Client: My target is PurS, a phosphoribosylformylglycinamidine synthase subunit from Synergistales: MLRHVHVFVQLKEGVLDIQGKTVANSLVSLGHDSLGSAKVGKYIQLWIEADSAAGARKEAEQMCDDLLVNPIIEQYRIEVEGE

My starting nanobody is: QVQLQESGGGLVQAGGSLRLSCAASAATFSIRWMGWYRQAPGKERAAAAAASTRGRTVAADSVKGRFTISRDNAKNTVYLQMNSLKPEDTAVYYCAAFNIDPRSDAYWGQGTQVTVSS

Where does it sit?

Consultant: On an acidic helix carrying the target's Glu61, Asp65 and Asp66, the following loop with Pro71 and Ile72, and a strand around Tyr76. The binder's CDR1 and CDR2 cover the helix and loop, while CDR3 reaches the strand. Numbering is sequential, without an antibody scheme. All structures and binding effects here are computed predictions, not measurements.

Client: Does R54L/D101N represent an improvement in binding?

Consultant: No, a predicted regression. The binder's Arg54, in CDR2, makes a salt bridge with target Asp66 and a hydrogen bond to Gln62; leucine only rests against Asp66. In CDR3, Asn101 removes a negative charge near target Glu61 but makes little contact. The lost arginine bonds may outweigh that relief, and the starting design remains the running best.

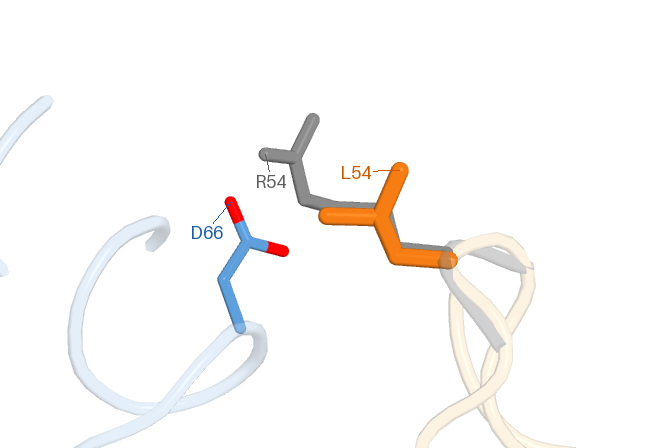
R54L by target Asp66, with the old binder laid onto the new pose, the old side chain gray, the new one orange and the target blue. Each close-up shows one of several predicted models, with close polar atoms joined by dashes; only those that persist from model to model count as bonds in the text.

Client: So if I introduce W33V/V58I, does binding go down?

Consultant: Yes, predicted binding drops sharply. The binder's Trp33, in CDR1, hydrogen-bonds to target Asp65 and lies against Pro71, while Val58, in CDR2, covers target Pro71 and Ile72. This candidate has no reliable placement, but valine cannot supply tryptophan's broad ring or hydrogen-bond donor.

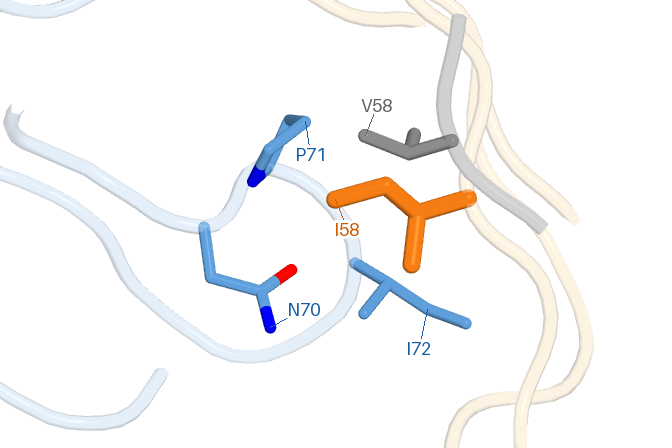
V58I beside target Asn70, Pro71 and Ile72.

Client: Would R32N/V58M bind any differently from the running best?

Consultant: Yes, much more weakly in the prediction. The binder's Arg32, in CDR1, forms a salt bridge with target Asp65, which asparagine turns into a hydrogen bond. Met58 keeps valine's contacts and adds target Asn70. Either the lost charge or the extra bulk could be responsible.

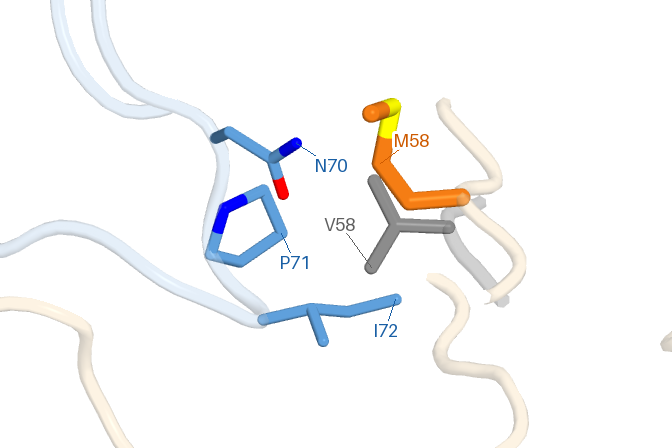
V58M with target Asn70, Pro71 and Ile72.

Client: Could R54I/P102G give the binder a tighter hold?

Consultant: No, a looser hold is expected. The binder's Ile54 only grazes target Gln62 and Asp66, arginine's former partners. In CDR3, Gly102 gives up proline's packing against target Gln75, and binder Ile100 loses that contact too. Glycine may also make the loop floppier.

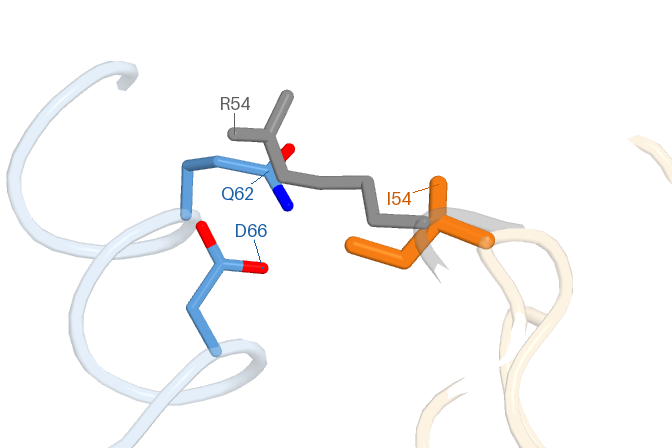
R54I near target Gln62 and Asp66.

Client: Is R32W/I100L an improvement?

Consultant: No, a large computed regression, with no dependable pose. Tryptophan cannot keep the binder's salt bridge from Arg32 to target Asp65. The binder's Ile100, in CDR3, lies against target Val69, Pro71, Gln75 and Tyr76. Leucine is the milder change chemically, though this pair cannot separate the effects.

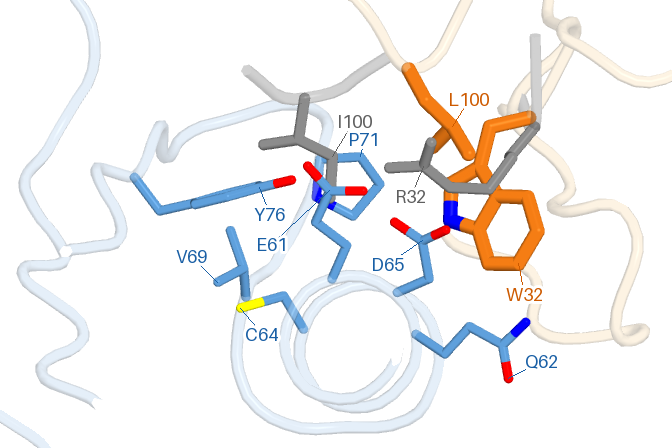
R32W/I100L laid onto the earlier pose, with target Asp65, Val69, Pro71 and Tyr76.

Client: If I introduce R54P/R103Y, does binding go down?

Consultant: Yes, it is predicted to fall steeply, and the new contacts are uncertain. Tyr103 removes a CDR3 charge close to the target's own Arg57. However, binder Pro54 forfeits the bonds to target Gln62 and Asp66 and may distort CDR2.

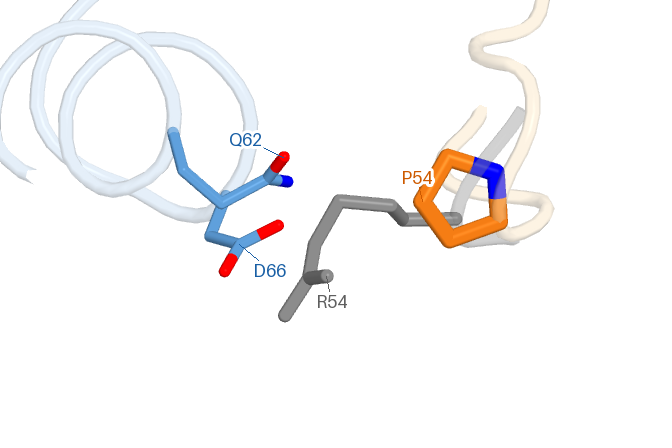
R54P beside target Gln62 and Asp66.

Client: Would W33K/R56F bind any differently?

Consultant: Yes, far more weakly as modelled, without a settled position. The binder's Arg56, in CDR2, donates hydrogen bonds to the target backbone at Asp65 and Val69, which phenylalanine's ring cannot do. Lys33 might suit target Asp65 in charge, but offers Pro71 no flat face.

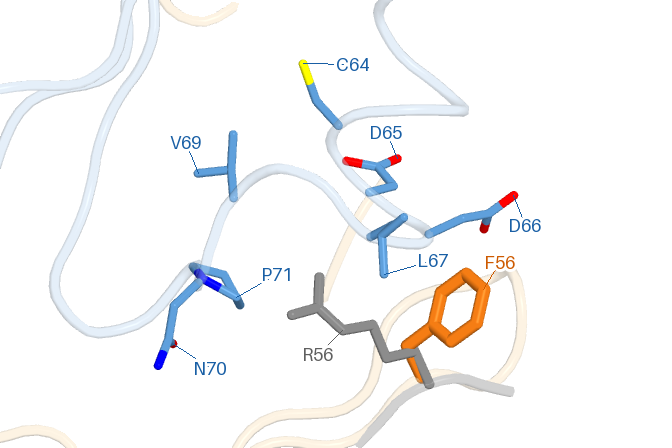
R56F laid onto the earlier pose, along the target from Cys64 to Pro71.

Client: Could W33H/V58E tighten the hold?

Consultant: No, the predicted hold is much looser, and no trustworthy pose emerges. His33 shrinks the binder's ring against target Asp65 and Pro71. Glu58 brings a charge to the target's nonpolar Pro71 and Ile72, where burial would probably be costly.

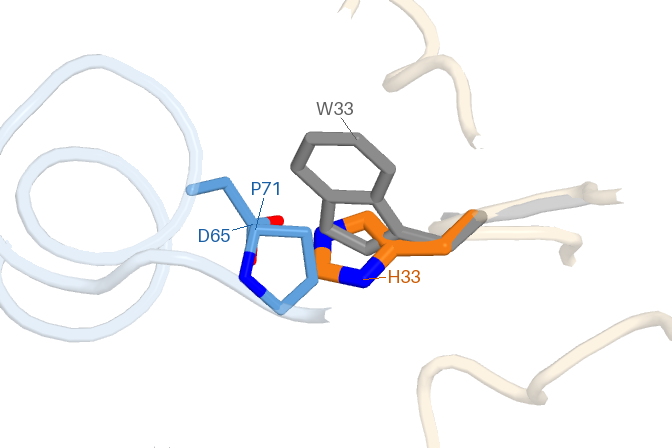
W33H laid onto the earlier pose, by target Asp65 and Pro71.

Client: Does R32L/D101L improve binding?

Consultant: No, it is a large predicted regression, and the binder cannot be placed reliably. Leu101 removes the binder's like charge near target Glu61, but Leu32 removes its salt bridge to target Asp65. Neither side chain can hydrogen-bond to this acidic helix.

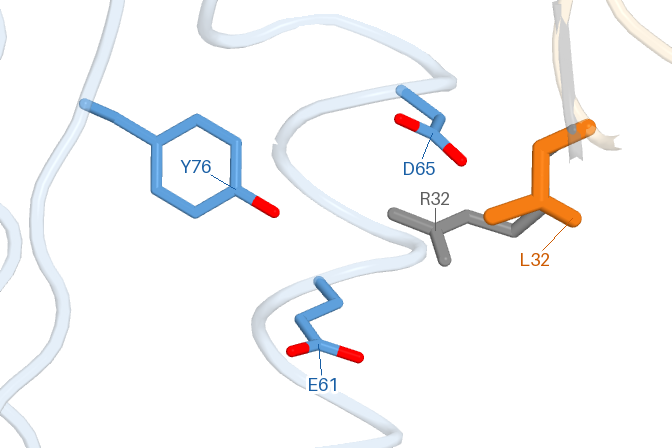
R32L laid onto the earlier pose, with target Glu61, Asp65 and Tyr76.

Client: So with I100S/D101N, does binding go down?

Consultant: No, predicted binding goes up, and this becomes the running best. The binder's Ser100 trades some of isoleucine's packing for hydrogen bonds to the target backbone at Pro71 and Glu74, and its own backbone pairs with that of target Tyr76. Asn101 hydrogen-bonds to target Glu61, which aspartate presumably repels. Either edit or both may help.

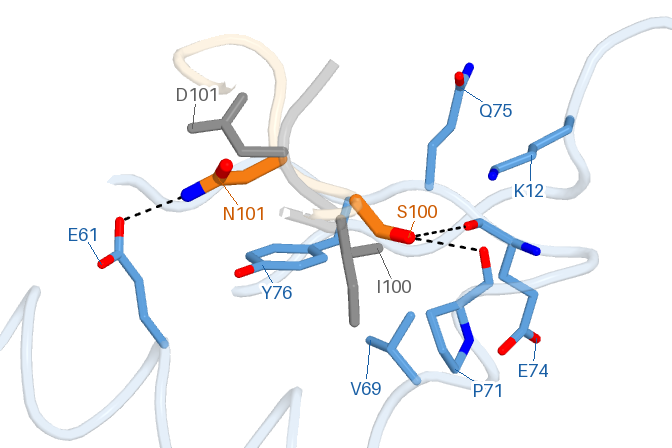
I100S/D101N with target Glu61, Pro71, Glu74 and Tyr76.

Client: Would adding W33F/R54Y to that running best change binding?

Consultant: Yes, it is expected to be far weaker, with no clear pose. The binder's Phe33 stays aromatic but lacks the donor for target Asp65, and Tyr54 lacks the charge for target Asp66. Rings alone may not satisfy these acids.

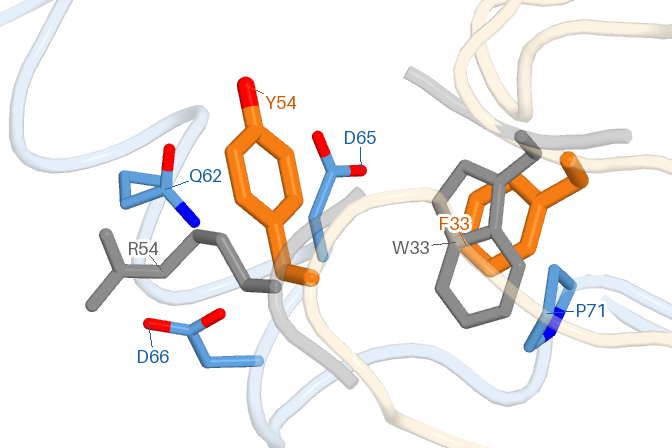
W33F/R54Y with target Gln62, Asp65, Asp66 and Pro71.

Client: Could R54Y/R103Q give a tighter hold?

Consultant: No, a much looser one is predicted. The binder's Tyr54 touches target Asp66 without arginine's bonds, and its Ser100 switches hydrogen bonds from target Pro71 and Glu74 to Asp65. Binder position 103 has no stable contact before or after, so suspicion falls mainly on losing Arg54.

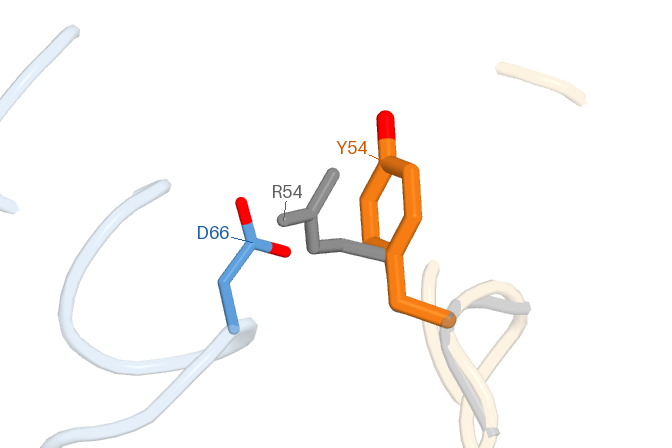
R54Y by target Asp66, with the old binder laid onto the new pose.

Client: Does F98Y/N101R represent an improvement?

Consultant: No, a large modelled regression. In CDR3, Tyr98 meets target Pro71 as phenylalanine does. The binder's Arg101 leaves target Tyr76 and forms a salt bridge with Glu61, as does binder Arg32, while Ser100 loses its bond to target Glu74. These mixed changes do not explain so large a fall.

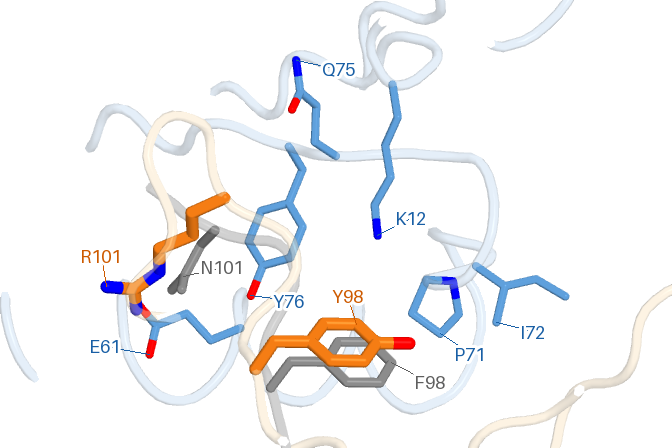
F98Y/N101R with target Glu61, Pro71 and Tyr76.

Client: If I introduce R54E/P102S, does binding drop?

Consultant: Yes, heavily in the prediction, leaving the pose unresolved. Glu54 reverses the binder's charge opposite target Asp66, probably turning attraction into repulsion. Ser102 also removes the proline ring that now rests against target Arg77.

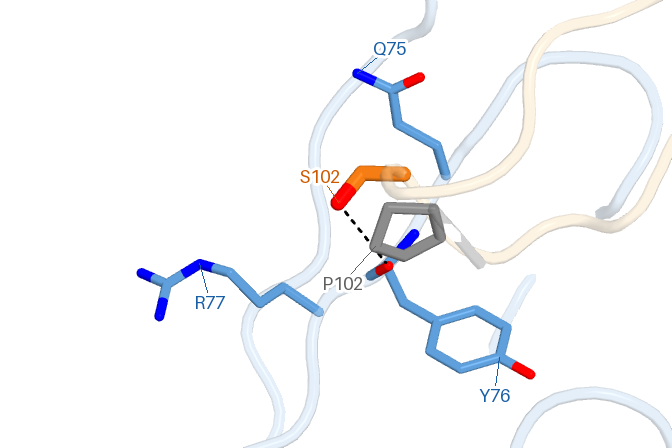
P102S beside target Gln75, Tyr76 and Arg77.

Client: Would V58N/N101I bind any differently?

Consultant: Yes, computed binding is far weaker, with no credible placement. The binder's Asn58 puts a polar group where valine covers target Pro71 and Ile72, while its Ile101 cannot hydrogen-bond to target Glu61. Both look chemically mismatched.

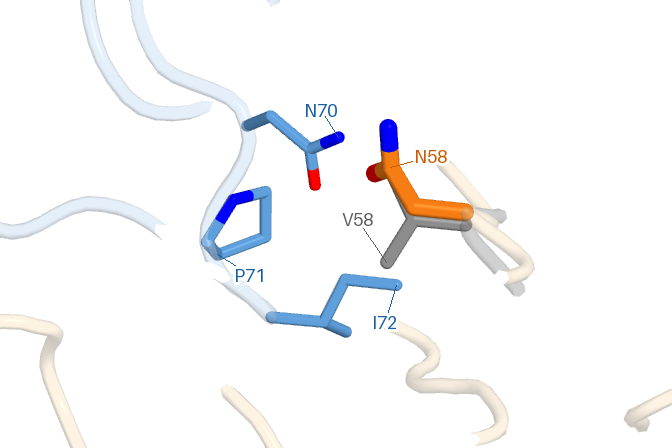
V58N near target Asn70, Pro71 and Ile72.

Client: Could W33H/R56W give a tighter hold?

Consultant: No, a far looser hold is expected, and the geometry is uncertain. The binder's His33 offers target Pro71 less surface, and its rigid Trp56 is unlikely to reproduce arginine's bonds to the target backbone at Asp65 and Val69.

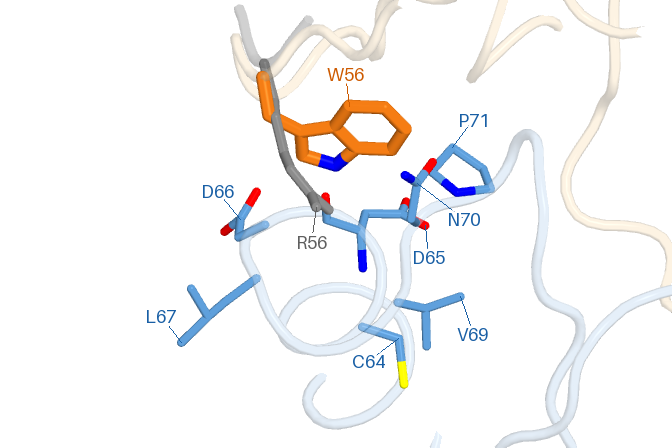
R56W laid onto the earlier pose, along the target from Cys64 to Pro71.

Client: Is A59I/P102N an improvement?

Consultant: Yes, a predicted improvement, and both edits carry forward. The binder's Asn102 keeps the contact with target Arg77 and adds a backbone-to-backbone hydrogen bond with Tyr76. Proline has no backbone NH, so replacing it may help strand pairing, although the glycine and serine candidates, which also lose Arg54, fare worse. In CDR2, position 59 only brushes target Ile72 before and after, so its share is unclear.

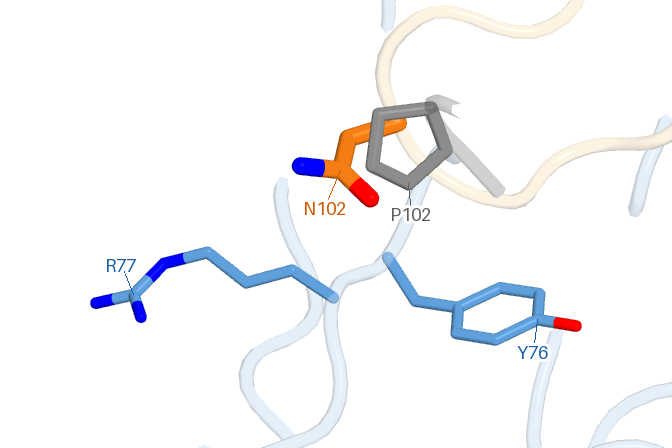
P102N with target Tyr76 and Arg77.

Client: So if I add S100L/N102Y, does binding go down?

Consultant: No, it is predicted to go up, giving a new running best. The binder's Leu100 gives up serine's hydrogen bond to target Pro71 but adds packing against Val69. Tyr102 lies against target Gln75 instead of Arg77. Both keep their backbone bonds to target Tyr76, so larger side chains may add useful surface around that pairing. Target Pro71 also exchanges contact with binder Phe98 for binder Ala50.

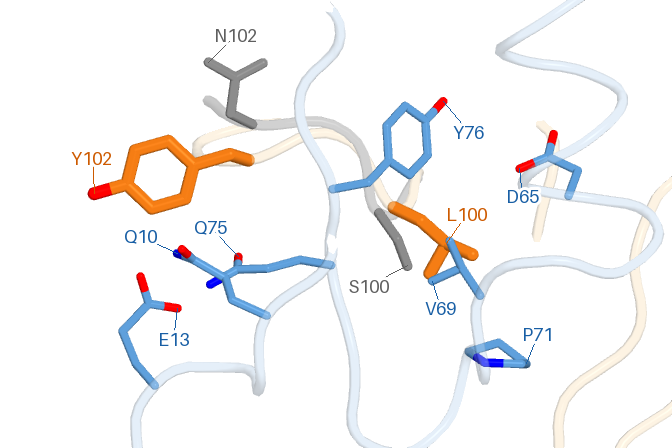
S100L/N102Y with target Val69, Pro71, Gln75 and Tyr76.

Client: Which design is best overall?

Consultant: The one carrying A59I/I100L/D101N/P102Y, predicted to bind far better than the start, with a confidently modelled interface: QVQLQESGGGLVQAGGSLRLSCAASAATFSIRWMGWYRQAPGKERAAAAAASTRGRTVIADSVKGRFTISRDNAKNTVYLQMNSLKPEDTAVYYCAAFNLNYRSDAYWGQGTQVTVSS

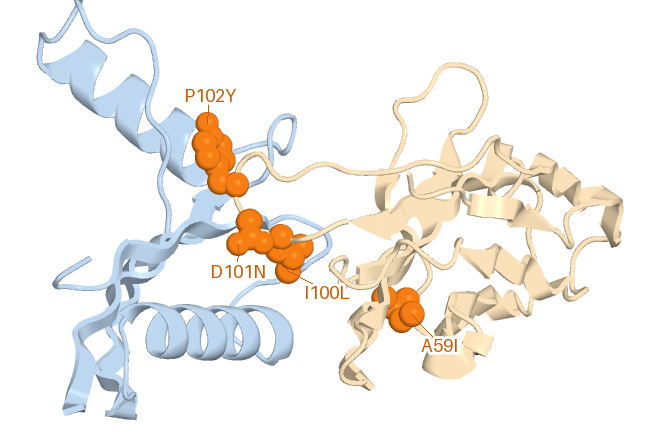
The final complex, with the target pale blue, the binder pale orange and side chains that differ from the start as orange spheres.

Client: What does this target want from a binder?

Consultant: The predictions favor positive charges and hydrogen-bond donors facing the acidic helix: binder Arg32 and Trp33 for target Asp65, binder Arg54 for target Asp66, and binder Arg56 for the adjoining backbone. The target's Pro71 and Ile72 suit nonpolar cover, with the binder's compact Val58 against both and its Trp33 ring against the proline.

In CDR3, they favor backbone pairing with target Tyr76 from positions 100 and 102, best with leucine and tyrosine there and neutral Asn101 between them. The edits come in pairs, so individual roles remain inferences. Still, the predictions argue against replacing binder Arg32, Trp33, Arg54 or Arg56, making position 58 larger or polar, or assuming that an extra salt bridge from position 101 will help.